# A helical minibinder against an HTH arsR-type domain-containing protein

The target was an HTH arsR-type domain-containing protein from unclassified Halobacteriales.

Target sequence: MRTVEYAGDRYLLLKRSTDASLVRDPETGDTRHLPTEELSATGDPPLSVAAGRVPEPARRLVSAVDSPTALGLLVELDERGPLAVRTVLGDTELCESDLHGLVGDLRVAGLVAETDVAGERGYRLTDTGRVGLRTLTG

Starting binder: MSEDEEIDEEFEEFASQKGKFQLALWLLVILREFGGSSELRQRARRLFDEFVENGANNPRIREELRELFKDVVKELEEQEENQ

Computed backbone of the complex, before any changes:
């Protein structure tokens, strides 16, 4: 549902058309056609507005995490701390190239960083990643 | 275009730009930040858990996601009207 303004009054937009759009008066329930050029949207679609108000770390996380496996890795890094690449490969059953691609997206988003784990290459959750994850899980 | 048709259009736009998993994740985050009804939050969590457990094996997951999306949009619109 979207609201529009016409001559200072608000209506529910039911059907947008090129010349005249169908609207409903929210107080009476009556429908009428109004000239489309004179309608003003009162805001962006509700979901887009809500998405824009989500804290930036969580927005970044949701935009970069496209699979349950990626989310699971973030959870593991939050719970267990930094993990060596070898440990992640063993725990996830991913091949190395799949892990590299998945982690690459998380690193570009600033959610994960490379670190040293007992002399081996590994990954850690960044502060941004932790805040984003805690918004989702908390 | 009817209200339901506009919501369907918004759903299809989101679904075409993001995978179904990411859309489910967005709905969870939005409901958590804006405090949707307890019923909506439980539905979102249940759908998300089912997605994680069964993945694409749920034959109805797209339709369940569409219905959740519609209910979330309507809930958000009601909150705006009450501000």
């Amino acid at each position: 549902m979207r609201t529009v303004e016409y001559a200072g009054d608000r209506y529910l937009l039911l059907k947008r058309s090129t010349d005249a759009s169908l609207v409903r008066d929210p107080e009476t329930g009556d429908t009428r056609h109004l000239p489309t050029e004179e309608l003003s949207a009162t805001g962006d679609p509700p979901l887009s507005v809500a998405a824009g108000r989500v804290p930036e770390p969580a927005r970044r996380l949701v935009s970069a995490v496209d699979s349950p496996t990626a989310l699971g890795l973030l959870v593991e890094l939050d719970e267990r701390g930094p993990l060596a690449v070898r440990t992640v490969l063993g725990d996830t059953e991913l091949c190395e190239s799949d892990l590299h691609g998945l982690v690459g997206d998380l690193r570009v988003a600033g959610l994960v960083a490379e670190t040293d784990v007992a002399g081996e290459r590994g990954y850690r959750l960044t502060d941004t990643g932790r805040v984003g994850l805690r918004t989702l899980t908390g | 275009m009817s209200e339901d048709e506009e919501i369907d259009e918004e759903f299809e736009e989101f679904a075409s730009q993001k995978g179904k998993f990411q859309l489910a994740l967005w709905l969870l985050v939005i409901l958590r930040e804006f405090g949707g009804s307890s019923e909506l939050r439980q539905r979102a969590r249940r759908l998300f858990d089912e997605f994680v457990e069964n993945g694409a094996n749920n034959p109805r997951i797209r339709e369940e996601l569409r219905e959740l999306f519609k209910d979330v949009v309507k809930e958000l619109e009601e909150q705006e009207e009450n501000q």

All structures and binding effects described here were computed and should not be taken as experimental observations.

## Aromatic residues of helix 2

The first design combined p.Glu3Asp, p.Phe21Tyr and p.Glu80Asp. Binder Phe21, in helix 2, had rested against target Asp66, Ser67, Pro68 and Leu71, Glu80 had grazed target Pro46 and Val49, and Glu3 had no lasting contact. This binder was predicted to bind more weakly than the starting reference. It could not be placed reliably on the target. Burying a tyrosine hydroxyl may have been costly, although the three changes were not separated.

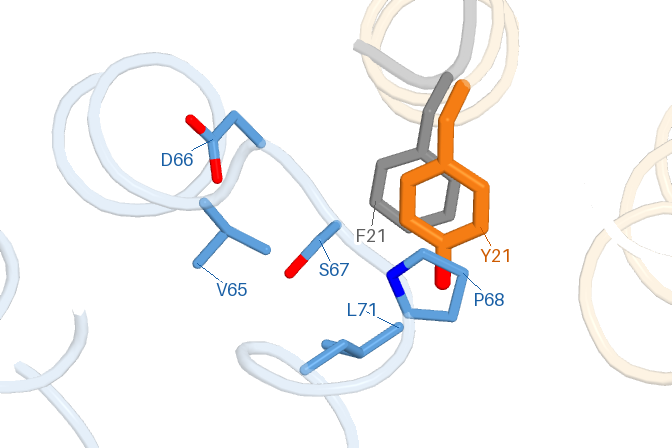
The p.Phe21Tyr variant overlaid on the earlier pose near target Asp66, Pro68 and Leu71, with the old side chain gray, the new one orange and target residues blue. Dashes in these pictures mark polar contacts in a single prediction; the text counts only contacts that most of the models share.

Binder Phe34 had lain against target Ala50 and Arg53. Applying p.Phe34Thr yielded a tighter predicted binder, which became the reference. Threonine kept only Arg53, suggesting that a small polar group suited this charged edge better than a ring.

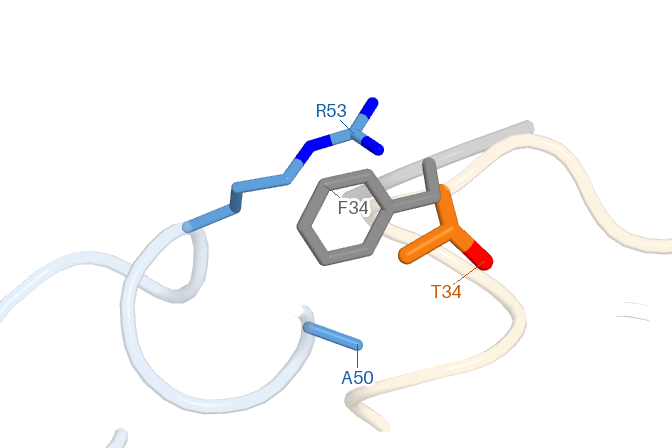
p.Phe34Thr beside target Ala50 and Arg53.

Next, p.Phe21Ile replaced the ring covering target Asp66 to Pro68 and Leu71. The variant's predicted affinity decreased. Isoleucine no longer reached Leu71, and binder Gln22 lost its hydrogen bond to the backbone of target Val62. The patch probably favored the length and flat, nonpolar face of phenylalanine.

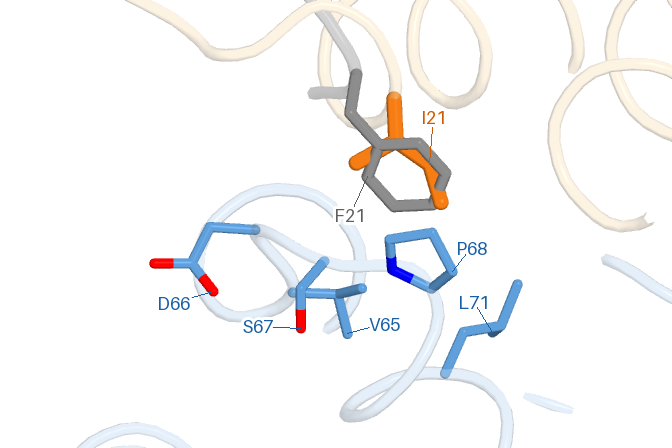
p.Phe21Ile beside target Asp66, Ser67, Pro68 and Leu71.

## The face of helix 2 and the periphery

The substitution p.Asn54Lys altered a helix 3 residue with no persistent target contact. Affinity was estimated to be close to that of the reference, which was retained. Lysine also stayed clear of the target.

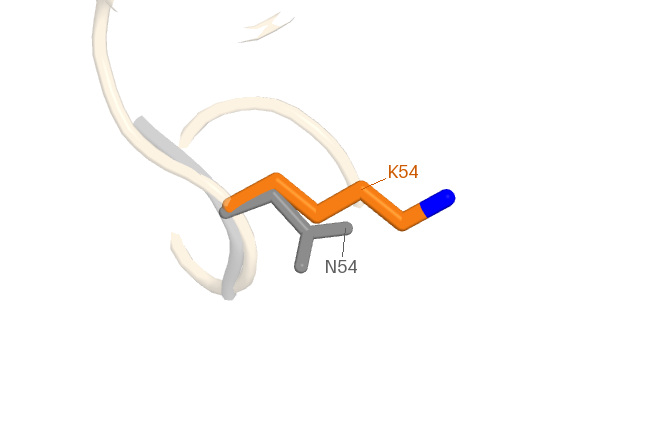
p.Asn54Lys, with the old binder overlaid on the new pose and no target residue nearby.

Another design joined p.Ala15Val, p.Val29Ile and p.Glu33Val. Binder Val29 had touched target Val54 and Leu136, Glu33 had touched target Val54 and Pro55, and Ala15 lay off the interface. Predicted binding went up, and all three were carried forward. Ile29 additionally reached target Ala58, Val62 and Thr135, Val33 settled against target Arg53 and Val54, and Val15 made no contact. Fuller hydrophobic packing around Val54 was a plausible cause, though no one substitution could be credited.

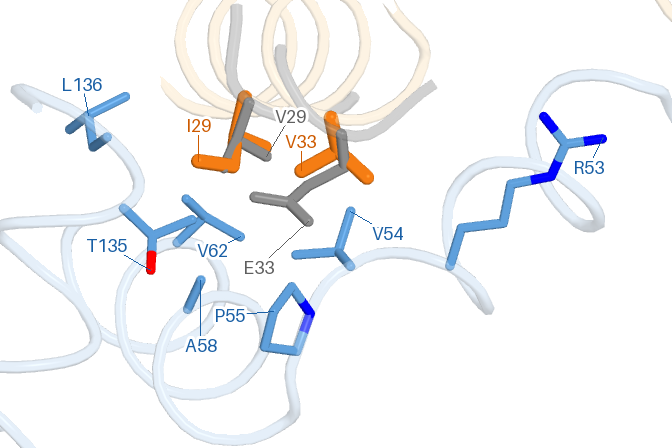
p.Val29Ile and p.Glu33Val among target Arg53, Val54, Ala58, Val62 and Leu136.

Binder Gln22 had hydrogen-bonded to the backbone of target Val62 and Ser63 and leaned on Asp66. With p.Gln22Val, the binder was predicted to bind more weakly than the reference. Valine kept only the Asp66 contact. Its side chain cannot form hydrogen bonds, so the target backbone presumably lost a useful partner.

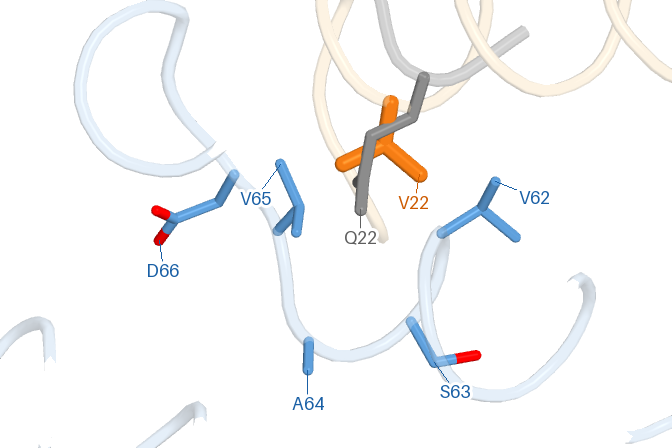
p.Gln22Val beside target Val62, Ser63 and Asp66.

In helix 4, binder Gln79 had only brushed target Arg53. Applying p.Gln79Met yielded a binder modelled as equivalent to the reference, and it was not kept. Methionine found no stable contact, so the position seemed to contribute little.

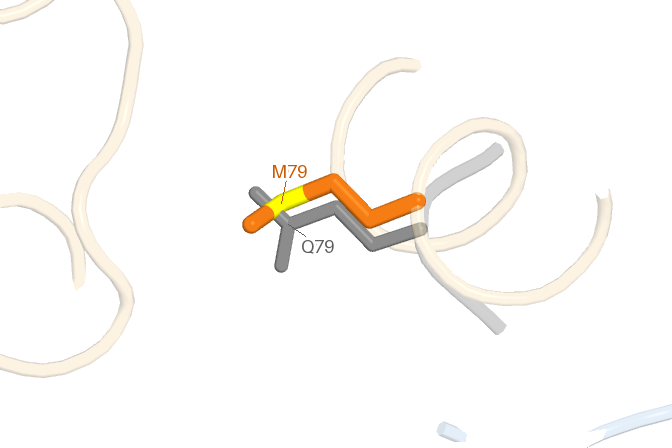
p.Gln79Met, with the old binder overlaid on the new pose and no target residue nearby.

Then came p.Leu28Met, p.Phe48Leu, p.Asn58Asp and p.Glu81Arg together. Binder Leu28, Phe48 and Glu81 had touched target Leu136, Leu71 and Met1, respectively, while Asn58 sat in a loop away from the target. Predicted affinity increased, making this design the reference. Met28 stayed on Leu136, Arg81 moved to target Leu14, and neither Leu48 nor Asp58 held a contact. Binder Phe21 now met Leu71, perhaps compensating for the missing Phe48 ring, but the source of the gain remained unresolved.

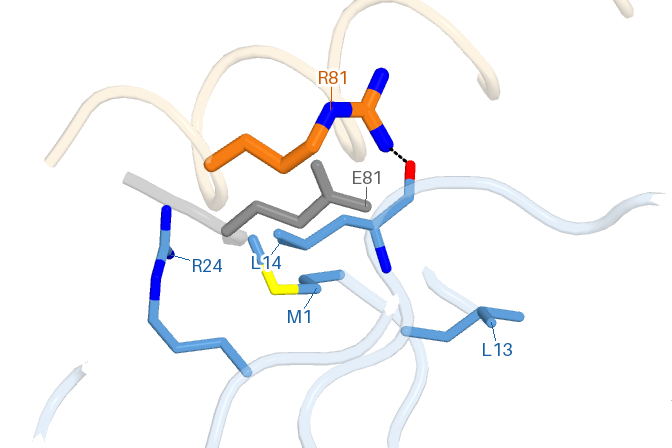
p.Glu81Arg near target Met1, Leu14 and Arg24, with the old binder overlaid on the new pose.

The substitution p.Ile29Phe enlarged a side chain nestled among target Val54, Ala58 and Leu136. Affinity was estimated to be lower than that of the reference. The ring added target Leu61, Val62 and Thr135, but binder Leu25 lost target Leu136, and binder Leu76 lost target Pro46 and Ala50. A pocket that accepted valine and isoleucine was probably overfilled, so that new local contacts cost packing elsewhere.

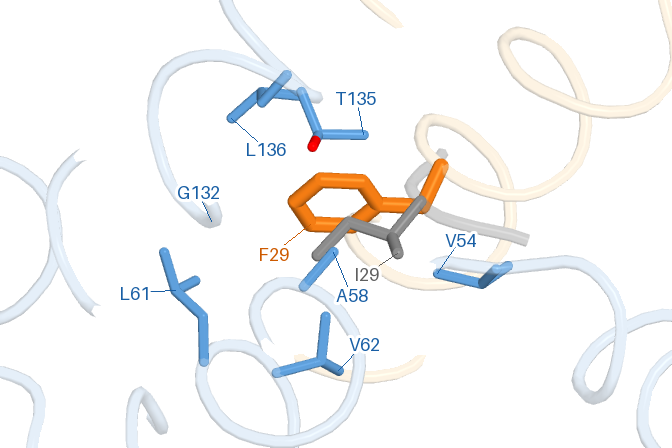
p.Ile29Phe among target Val54, Ala58, Leu61, Val62 and Leu136.

Binder Glu6, in helix 1, had no regular partner on the target. With p.Glu6Leu, predicted binding stayed put, as did the reference. Leucine merely skimmed target Arg2 and Arg16, probably burying too little surface to matter.

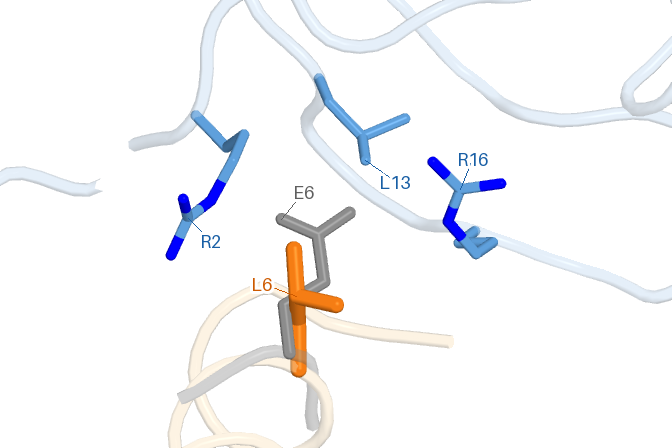
p.Glu6Leu near target Arg2 and Arg16, with the old binder overlaid on the new pose.

Binder Leu25 had sat against target Val65 and Leu136. The design carrying p.Leu25Arg was predicted to bind far more weakly than the reference. No dependable pose emerged, most likely because a long, charged side chain could not be buried among these aliphatic residues.

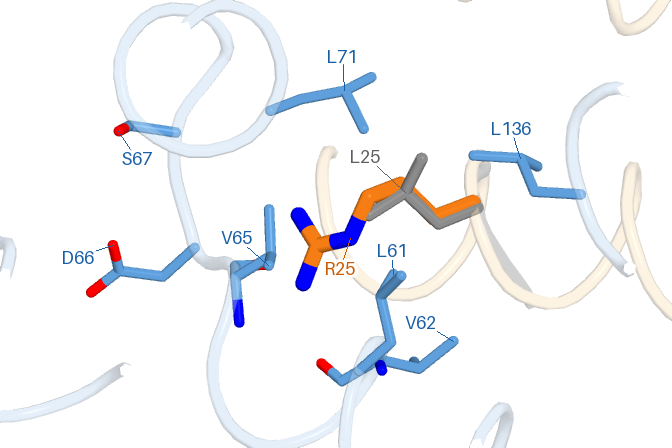
The p.Leu25Arg variant overlaid on the earlier pose near target Val62, Val65 and Leu136.

## The flanking helices and the rim of the site

One design combined p.Glu6Pro, p.Glu10Leu, p.Arg32Gly and p.Leu76Lys. Binder Arg32 had hydrogen-bonded to the backbone of target Thr135 and touched Leu136. Binder Leu76 had covered target Pro46, Leu47 and Ala50, Glu10 had met target Pro45, and Glu6 was free. Together the substitutions yielded a far looser predicted binder. Gly32 lost both interactions, Lys76 kept only Leu47, and Pro6 and Leu10 touched target Lys15 and Pro46, respectively. The missing hydrogen bond, a charge beside Leu47, or the helix-weakening proline and glycine could each have contributed.

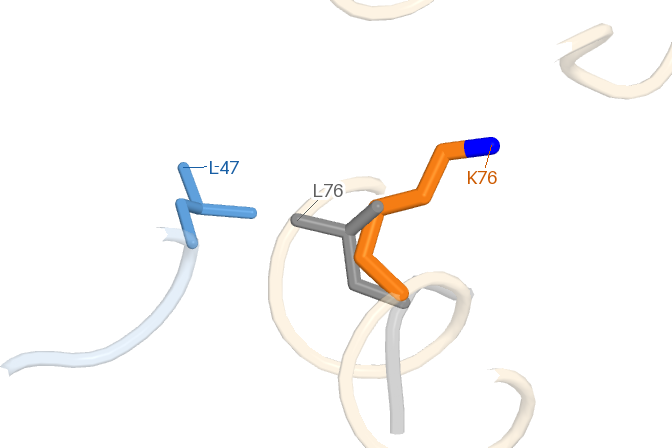
p.Leu76Lys beside target Leu47, with the old binder overlaid on the new pose.

The pair p.Glu10Gln and p.Arg32Phe again altered the binder's contacts with target Pro45 and with Thr135 and Leu136. Predicted affinity decreased sharply. Gln10 only grazed target Arg2 and Pro45, while Phe32 brushed Leu136 without a hydrogen bond. Loss of the arginine's backbone bond was a likely factor in both designs, although each had also changed Glu10.

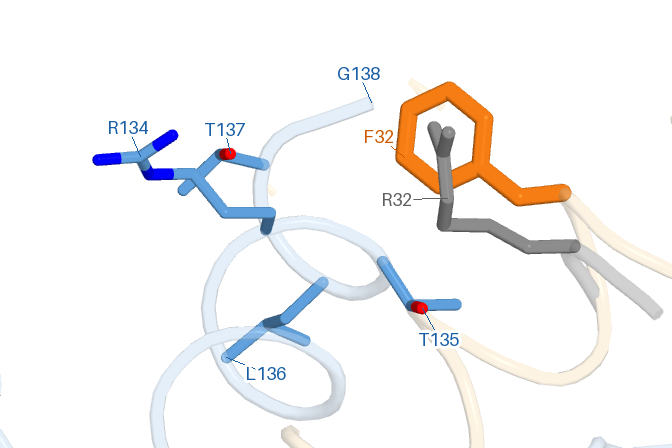
p.Arg32Phe beside target Thr135, Leu136 and Thr137.

Alone, p.Leu76Ile reshaped the helix 4 side chain lying over target Pro46, Leu47 and Ala50. Affinity was estimated to be higher than that of the reference, which this design replaced. Isoleucine touched only Leu47, while binder Glu10 and Val73 gained target Pro46 and binder Glu6 gained target Arg2. Since Lys76 had also touched only Leu47, staying nonpolar while letting neighbors resettle may have been what mattered.

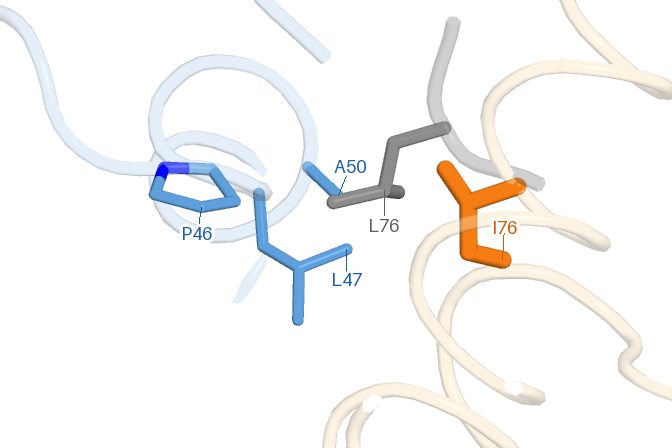
p.Leu76Ile beside target Pro46, Leu47 and Ala50.

The next design carried p.Leu27Phe, p.Val33Glu and p.Phe51Leu. Binder Val33 had rested on target Arg53 and Val54, whereas Leu27 and Phe51 had lightly touched target Leu47 and Pro68, respectively. Predicted binding went down steeply. Glu33 contacted target Val54, Pro55 and Thr135, and the other two lost touch with the target. Returning a carboxylate to Val54 may have hurt, consistent with the earlier gain that included Val33, but the other substitutions could have disturbed the binder's own packing.

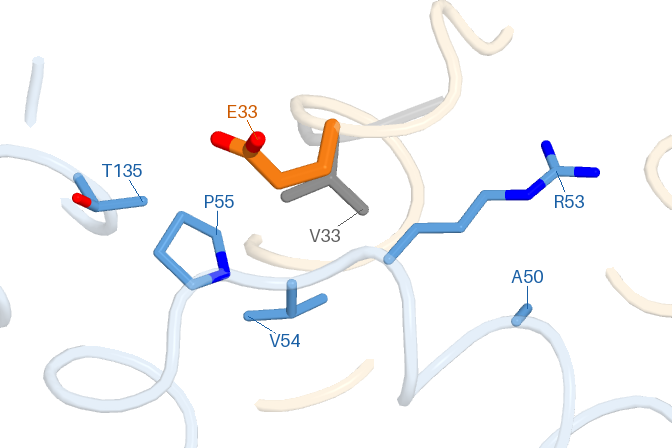
p.Val33Glu near target Arg53, Val54, Pro55 and Thr135.

In helix 3, p.Arg45Lys and p.Val52Ala were made together. Binder Val52 had touched target Pro68, and Arg45 had no sustained contact. This binder was predicted to bind more strongly than the reference, and both substitutions were kept. Ala52 still met Pro68, and Lys45 stayed off the target. Binder Gln22 added packing against target Val62, and binder Glu77 gained a hydrogen bond to the backbone of target Met1. The contacts did not clearly explain the gain.

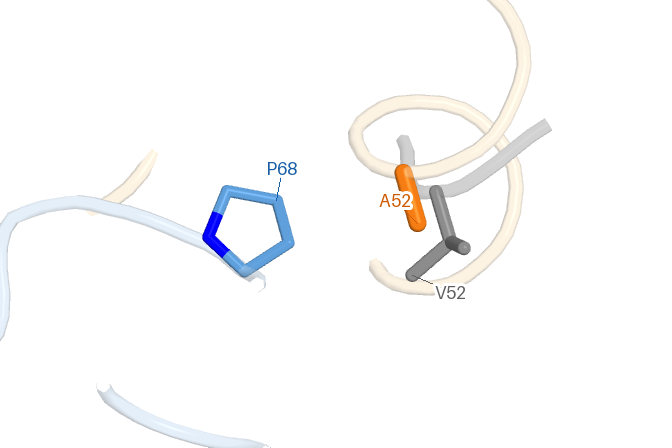
p.Val52Ala beside target Pro68.

## What the target wanted

That last design was the best overall, with a confidently modelled interface and far stronger predicted binding than the start.

Final binder: MSEDEEIDEEFEEFVSQKGKFQLALWLMIILRVTGGSSELRQRAKRLLDEFAENGANDPRIREELRELFKDVVKEIEEQERNQ

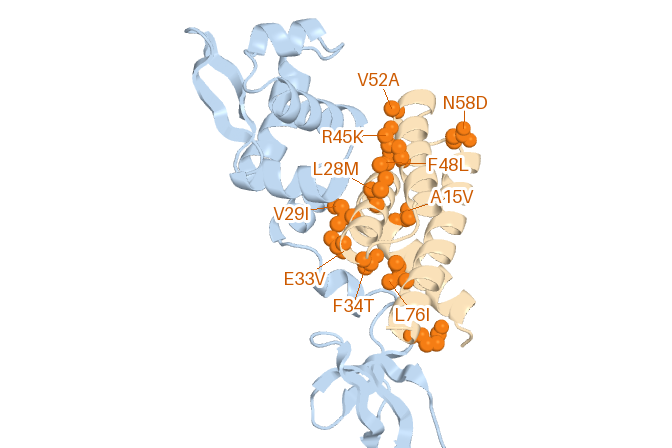
The final complex, with the target pale blue, the binder pale orange and side chains differing from the start as orange spheres.

The predictions favored a hydrophobic face on binder helix 2, laid across target Val54, Ala58, Val62, Val65 and Leu136. It was best served by leucine at binder position 25, a medium aliphatic side chain at 29 and probably valine at 33, with phenylalanine at 21 reaching toward target Leu71. Binder Trp26 and Ile30 also lined this face but were never varied.

Around it, the models favored polar side chains that bonded to the target backbone: Gln22 to Val62 and Ser63 and, less certainly, Arg32 to the target's C-terminal end. They also preferred threonine at binder position 34 and isoleucine at 76, over target Leu47, while single substitutions at 6, 54 and 79 made little difference. They argued against putting charge into the hydrophobic face, shortening Phe21, crowding position 29 with a ring, or trading the backbone hydrogen bonds for nonpolar contacts.